# Reading the interface of a minibinder against a DDE domain protein

The target was a DDE domain-containing protein from Pseudomonadota: MSLTKAPKRHRFPVSIISQAVWLYYRFNLSYRDVQEQLAFRGIILSHETVRKWCTKFALHFIDVIKKHERKPSDKWHLDEMALKINGEVFVLWRAVDSDGIELDIFLQKHRNKKSAIRFLSRLLGTYPAPRVIVTDKLKSYVKPIQFMCRKADHRTHKRLNNRIENAHQPTRRKEKCLIKFKSAPGVQRLLSLMGKVRNIFSVEVSRYKNKAPDQRFAFAAAKTIWLEAALELLSV

The starting binder had 72 residues: QEEEELDENSPEQLLKDLAPMIPVLIKVFLQENAGNESLTDEDKLKGMLQIAKEAAEFFFDDSDDDDDEAQQ

Predicted structure:
Amino acid sequence: MSLTKAPKRHRFPVSIISQAVWLYYRFNLSYRDVQEQLAFRGIILSHETVRKWCTKFALHFIDVIKKHERKPSDKWHLDEMALKINGEVFVLWRAVDSDGIELDIFLQKHRNKKSAIRFLSRLLGTYPAPRVIVTDKLKSYVKPIQFMCRKADHRTHKRLNNRIENAHQPTRRKEKCLIKFKSAPGVQRLLSLMGKVRNIFSVEVSRYKNKAPDQRFAFAAAKTIWLEAALELLSV
Amino acid sequence: QEEEELDENSPEQLLKDLAPMIPVLIKVFLQENAGNESLTDEDKLKGMLQIAKEAAEFFFDDSDDDDDEAQQ
């Protein structure tokens, strides 16, 4: 299988397409920044082409990364943050496990009971119920957790939220760019892939856990998953 | 799926919200009772029907806590 092949209806090899997508979602780069980095290597294309690839292929890369994810730990941290999208305020719901792996994000309009039910339904539909759920202070979680995760130990401690605050930082850095988006579905895809990319490429978990694996080994494993996803773009 | 789904309280949207909840709750119920050989298939079916009823009642119960994002 060759990374030099182009997918159907594309003029560029999957190696170039996947690298453009990776740069955009892994780092805090604009589409024009990605275009410039590729141009430095002699690869000439428009930032609109980068945008189209990132939009078109985000869900594919999300799906492949999900297949390779290990089971999450049984302790989840849930929180929310406000985001503006095209002048309208939304609430981004986020879940992170005890190892810093982002389990899910979900963009909704409210911090109410129904929003908590929707988010828990997504999590419990994907993963086994956790032993512990940590939330900050939002009362809207109390009854949904009791009803949907009745065996889970629900903890509410402000100091336990430091881990999820670190997971919010990449979103805050991208928030300026989110003003350009006109739809919540577009932002949902963007933040979902950013989170999945950070799950396999970030070394922040090893910093807190003092894990033994060499950072080079961890990066090589993540790159293998990413290139597998790129090669799958050749399949029809 | 032509519509924007702007109204979070339309009957169609409320059903979409409730629909994913029920299978999750049923899965948890069946897991919790997988080793309970004293339950008949009829008992399990009654349990699943009760879960669906309680989920709907819970979901539509607006006496919840002041989650006051609704802007008053």

The site combined a hydrophobic patch (target I117, L124, F147 and M148) with basic residues, including K113, K114, R118 and R150. The binder met it with two helices, placing M21, V24, L25, F58 and F59 against the patch, while its D17 and E32 formed salt bridges with target R118 and R150, respectively.

All structures and binding effects described here were computed rather than measured. Each design was compared with the parent sequence, meaning the best one up to that point.

## Design 1

Replacing E with D at loop position 69 was predicted to leave binding potency about the same. E69 had rested against target H110 and R111, whereas the shorter aspartate found no lasting partner, suggesting that those contacts mattered little. The parent sequence stayed.

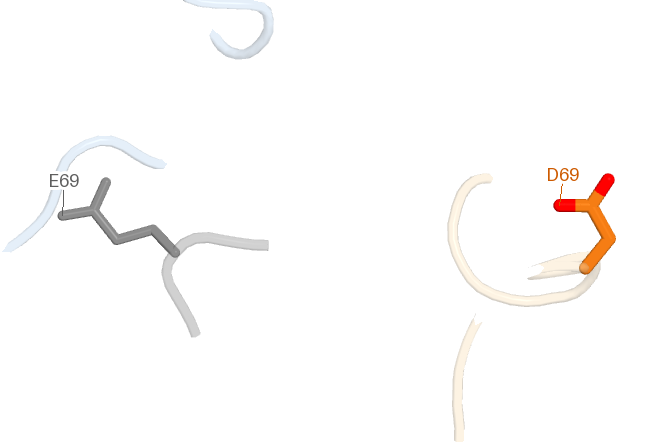
E to D at position 69, with the old binder overlaid on the new pose, the old side chain gray and the new orange; target residues, otherwise blue, are too distant to appear. Here and below, any dashes link polar atoms that lie close in one sampled model; the discussion ignores those that don't recur across predictions.

## Design 2

L to D at position 14, in helix 1, strongly favored predicted binding. Leucine had only grazed target K114, but aspartate formed a salt bridge with it, and binder D64 gained one with target K113. A carboxylate apparently suited this basic edge much better than a hydrocarbon did. The replacement was carried forward.

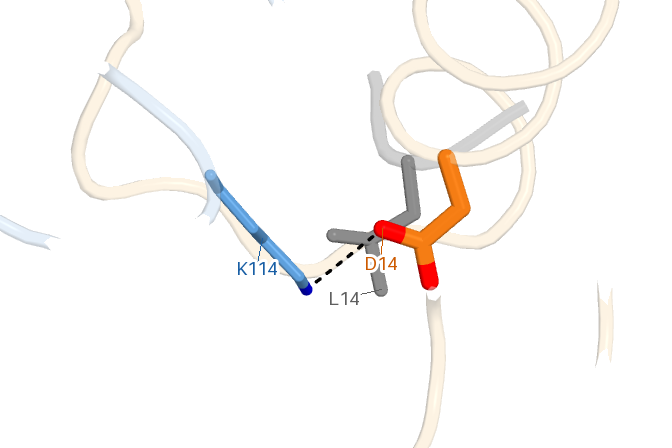
L to D at position 14, with target K114.

## Design 3

Per the model, F to Y at position 59, in helix 2, enhanced recognition of the target. Phenylalanine had lain against target K114 and I117, and tyrosine retained only K114 in this structure. Its hydroxyl may suit the polar surroundings of a lysine, but the contacts did not explain the gain. Y59 joined the parent sequence.

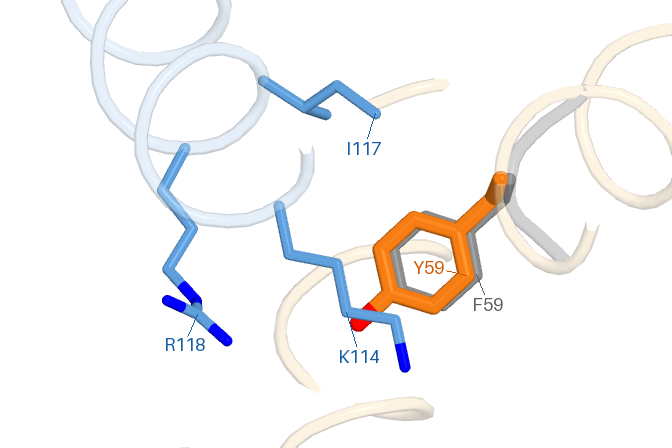
F to Y at position 59, with target K114, I117 and R118.

## Design 4

F to M at position 58, in helix 2, rendered the binder less potent in the prediction. The ring had touched target K113, I117, K143, P144 and F147. Methionine preserved the backbone hydrogen bond to K113 but lost K143 and P144, and binder M21 and V28 also lost hydrophobic contacts. A flexible chain probably filled this space less well than a broad ring. F58 stayed.

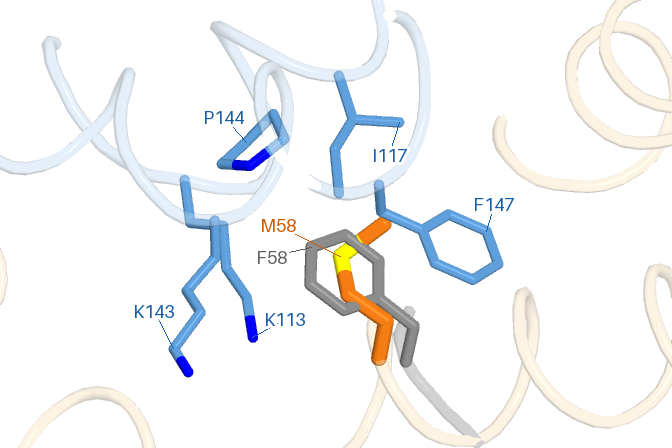
F to M at position 58, with target K113, I117, K143, P144 and F147.

## Design 5

Applied together, E to T at position 8, F to M at position 58 and D to Q at position 65 disfavored modelled binding. Loop residue 8 lost target H110 and its salt bridge with R118, while loop residue 65 merely brushed target N112 instead of K113. M58 made less extensive contact than the ring had, and the binder shifted. Methionine had already been unfavorable alone, though the other replacements may have contributed. None was kept.

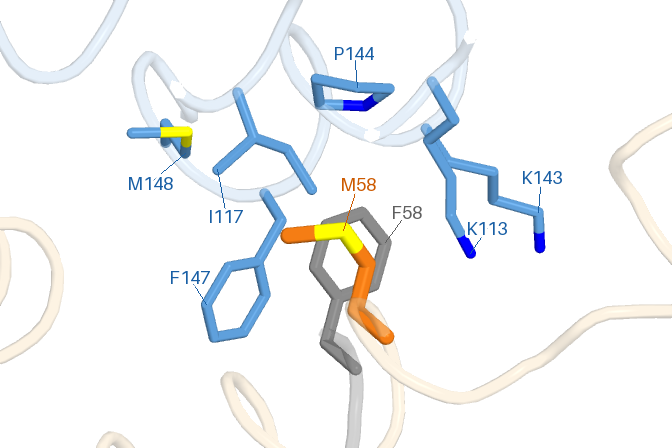
F to M at position 58, with target K113, I117, K143, P144, F147 and M148.

## Design 6

According to the model, D to E at loop position 66 probably left recognition intact. Aspartate had lacked a stable partner, and glutamate gained a hydrogen bond from its backbone to target S140. Such a bond may do little more than replace one to water. The parent sequence stood.

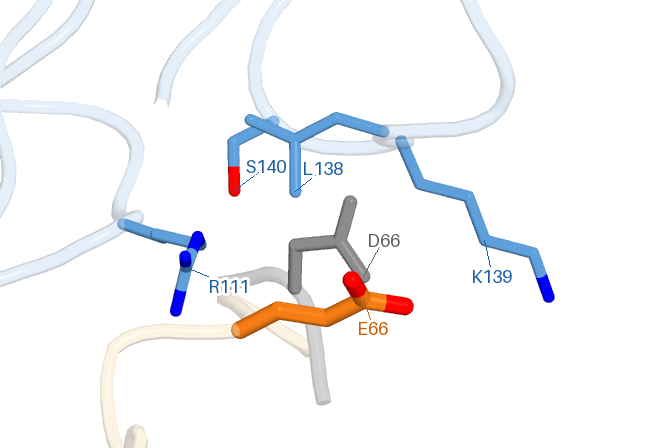
D to E at position 66, with target R111, L138, K139 and S140.

## Design 7

Q to N at position 1 made the binder neither more nor less potent in the prediction. Neither amide engaged the target from this terminal position, and changes in other loop contacts had no evident net effect. The replacement was dropped.

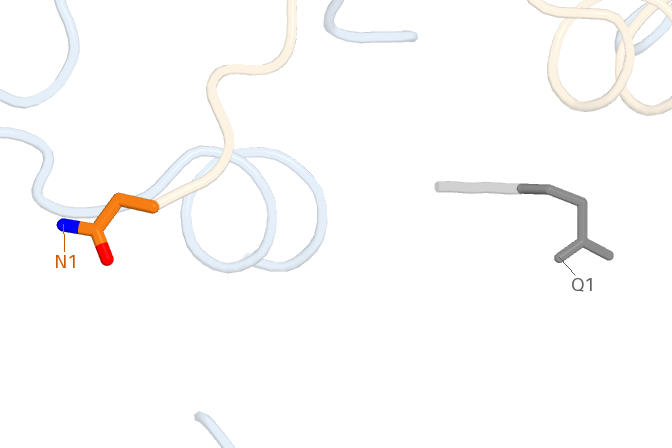
Q to N at position 1, with the old binder overlaid on the new pose and no target residue near enough to draw.

## Design 8

E to Y at position 8, K to Q at position 27 and I to V at position 51 were jointly computed to be binding-neutral. Y8 gave up the salt bridge with target R118 but lay against K109, H110 and R118. In helix 1, Q27 lost lysine's hydrogen bonds to the backbone of target L124 and G125. In helix 2, V51 lost a glancing contact with target R150. New packing, including binder A55 against target F147, may have offset the losses. The parent sequence was unchanged.

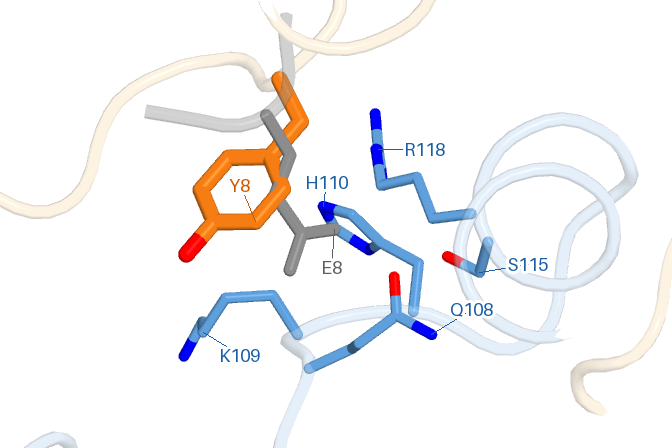
E to Y at position 8, with target Q108, K109, H110, S115 and R118.

## Design 9

In the model, V to G at position 28, in helix 1, probably preserved recognition. Removing the side chain ended its contacts with target L124 and A129, while binder P20 gained one with target S121. The valine thus seemed dispensable, but glycine offered no advantage and was not kept.

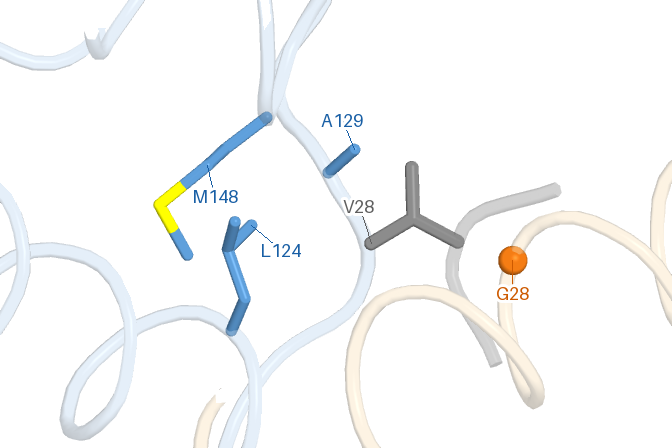
V to G at position 28, with target L124, A129 and M148.

## Design 10

Q to R at position 13, V to A at position 24 and K to E at position 46 together raised predicted binding potency. In helix 1, Q13 had grazed target R118, and arginine now put a like charge near it. A24, in the same helix, kept target L124 but lost S121. Position 46, in helix 2, had no lasting target contact before or after.

These contacts did not explain the gain. E46 might have improved overall charge complementarity with the basic site, but no replacement was tested alone. All three were carried forward.

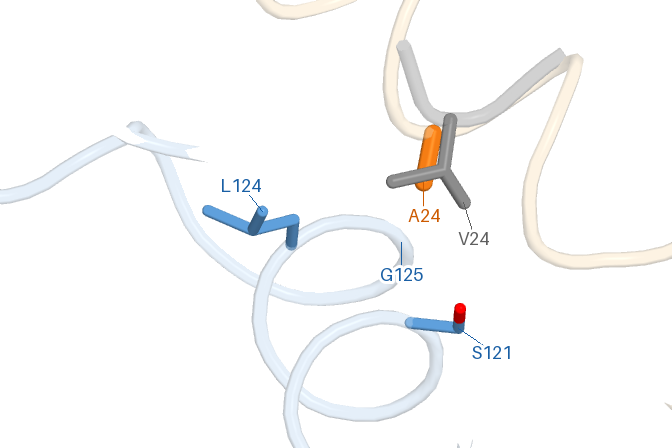
V to A at position 24, with target S121, L124 and G125.

## Design 11

Applied to the new parent sequence, F to M at position 58 disfavored predicted binding. Methionine reached target M148 but stopped packing against K113 and K143. As in the earlier M58 designs, binder M21 lost target F147, suggesting that the ring also supported neighboring contacts. F58 was retained.

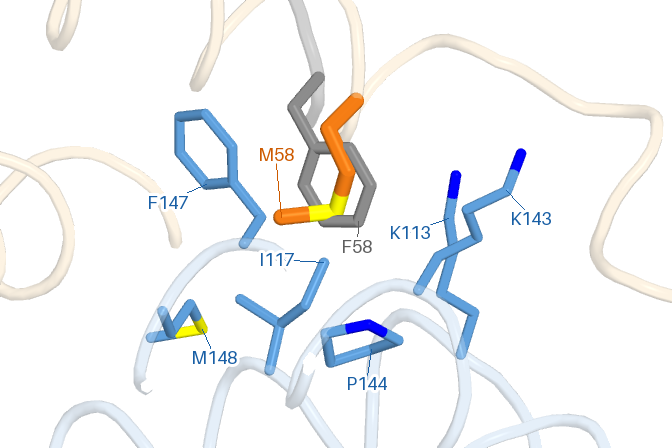
F to M at position 58, with target K113, I117, K143, P144, F147 and M148.

## Design 12

Per the model, Q to D at position 72 probably left recognition unchanged. Neither residue held a target contact from the binder's C terminus, so the added charge had no evident partner. The parent sequence stayed.

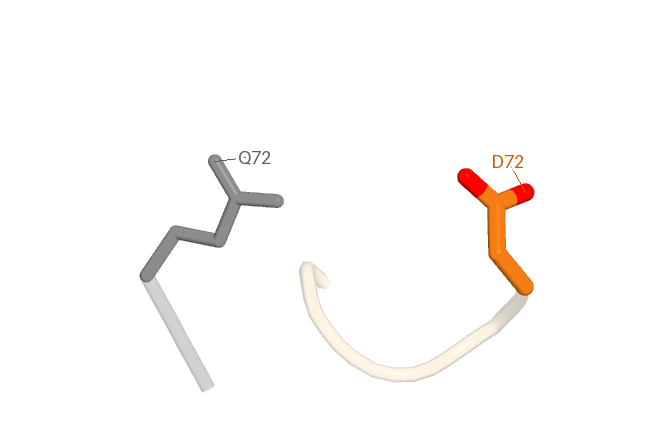
Q to D at position 72, with the old binder overlaid on the new pose and no target residue near enough to draw.

## Design 13

R to D at position 13, L to F at position 25 and D to N at position 68 were predicted to render the binder far less potent. D13 no longer sat close to target R118, and loop residue 68 lost a faint contact with target H110. F25, in helix 1, met target F147 and M148 as leucine had. However, the binder shifted, separating its M21 from target F147 and breaking the salt bridge from its E8 to target R118. The larger ring may have crowded the patch, although its effect was not isolated. All three were discarded.

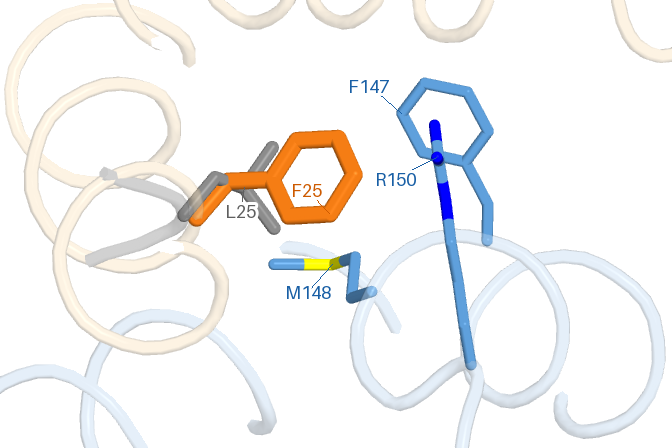
L to F at position 25, with target F147, M148 and R150.

## Design 14

E to M at position 3, K to R at position 27 and Y to E at position 59 strongly disfavored computed binding. Loop residue M3 gained target F90, L107 and A184, and R27 kept hydrogen bonds to the backbone of target L124 and Y127. In the parent sequence, Y59 had covered target K114 and I117, but glutamate held neither. Neighboring F58 also lost target K143, P144 and its hydrogen bond to K113. Removing the tyrosine ring was a plausible but unproven cause, and none of the replacements was kept.

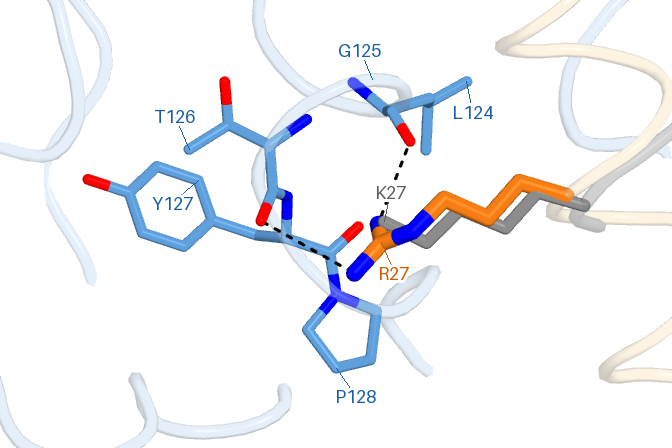
K to R at position 27, with target L124, G125, T126, Y127 and P128.

## Design 15

By the model's account, E to D at position 69 probably left recognition intact. Here E69 had no stable partner, while aspartate touched target H110 and R111 and hydrogen-bonded to the R111 backbone. The same replacement had removed contacts in design 1 with equally little effect, so this loop position seemed to contribute little. It was not adopted.

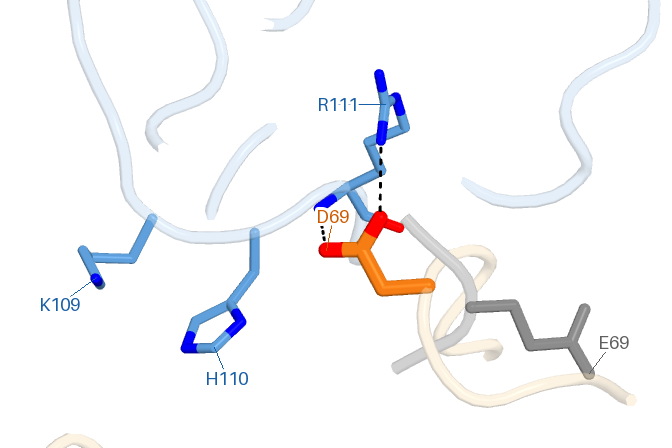
E to D at position 69, with target K109, H110 and R111.

## What the target wants from a binder

Design 10 was the best overall, with a confidently modelled interface and far better predicted binding than the start. It carried R13, D14, A24, E46 and Y59: QEEEELDENSPERDLKDLAPMIPALIKVFLQENAGNESLTDEDKLEGMLQIAKEAAEFYFDDSDDDDDEAQQ

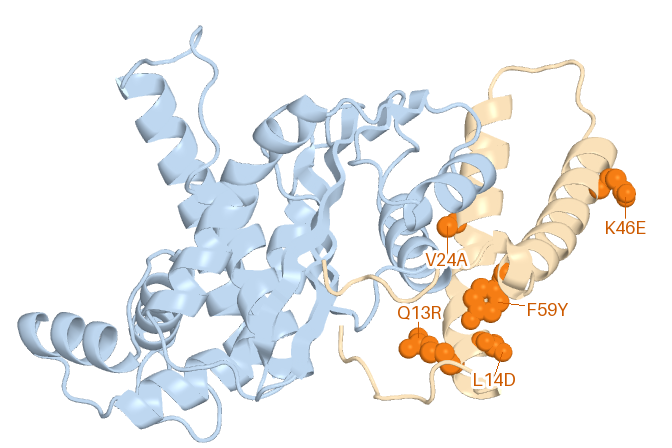
The final complex, with the target pale blue, the binder pale orange and side chains that differ from the start shown as orange spheres.

The predictions favored a hydrophobic center with aromatic residues at binder positions 58 and 59: phenylalanine against target I117, P144 and F147, and tyrosine against target K114 and I117. Binder M21 and L25 covered target F147 and M148, and a small alanine sufficed at position 24.

Around that center, they favored acidic residues placed directly opposite basic ones, most clearly binder D14 at target K114. Binder E8 and D17 also paired with target R118, E32 with R150 and D64 with K113, though these pairs were not tested individually. R13, A24 and E46 were supported only as a group.

The predictions argued against methionine at position 58 and, less certainly because other replacements accompanied them, against a bulky ring at 25 or glutamate at 59. Single replacements at the termini and at loop positions 66 and 69 offered no predicted benefit, even when they added contacts.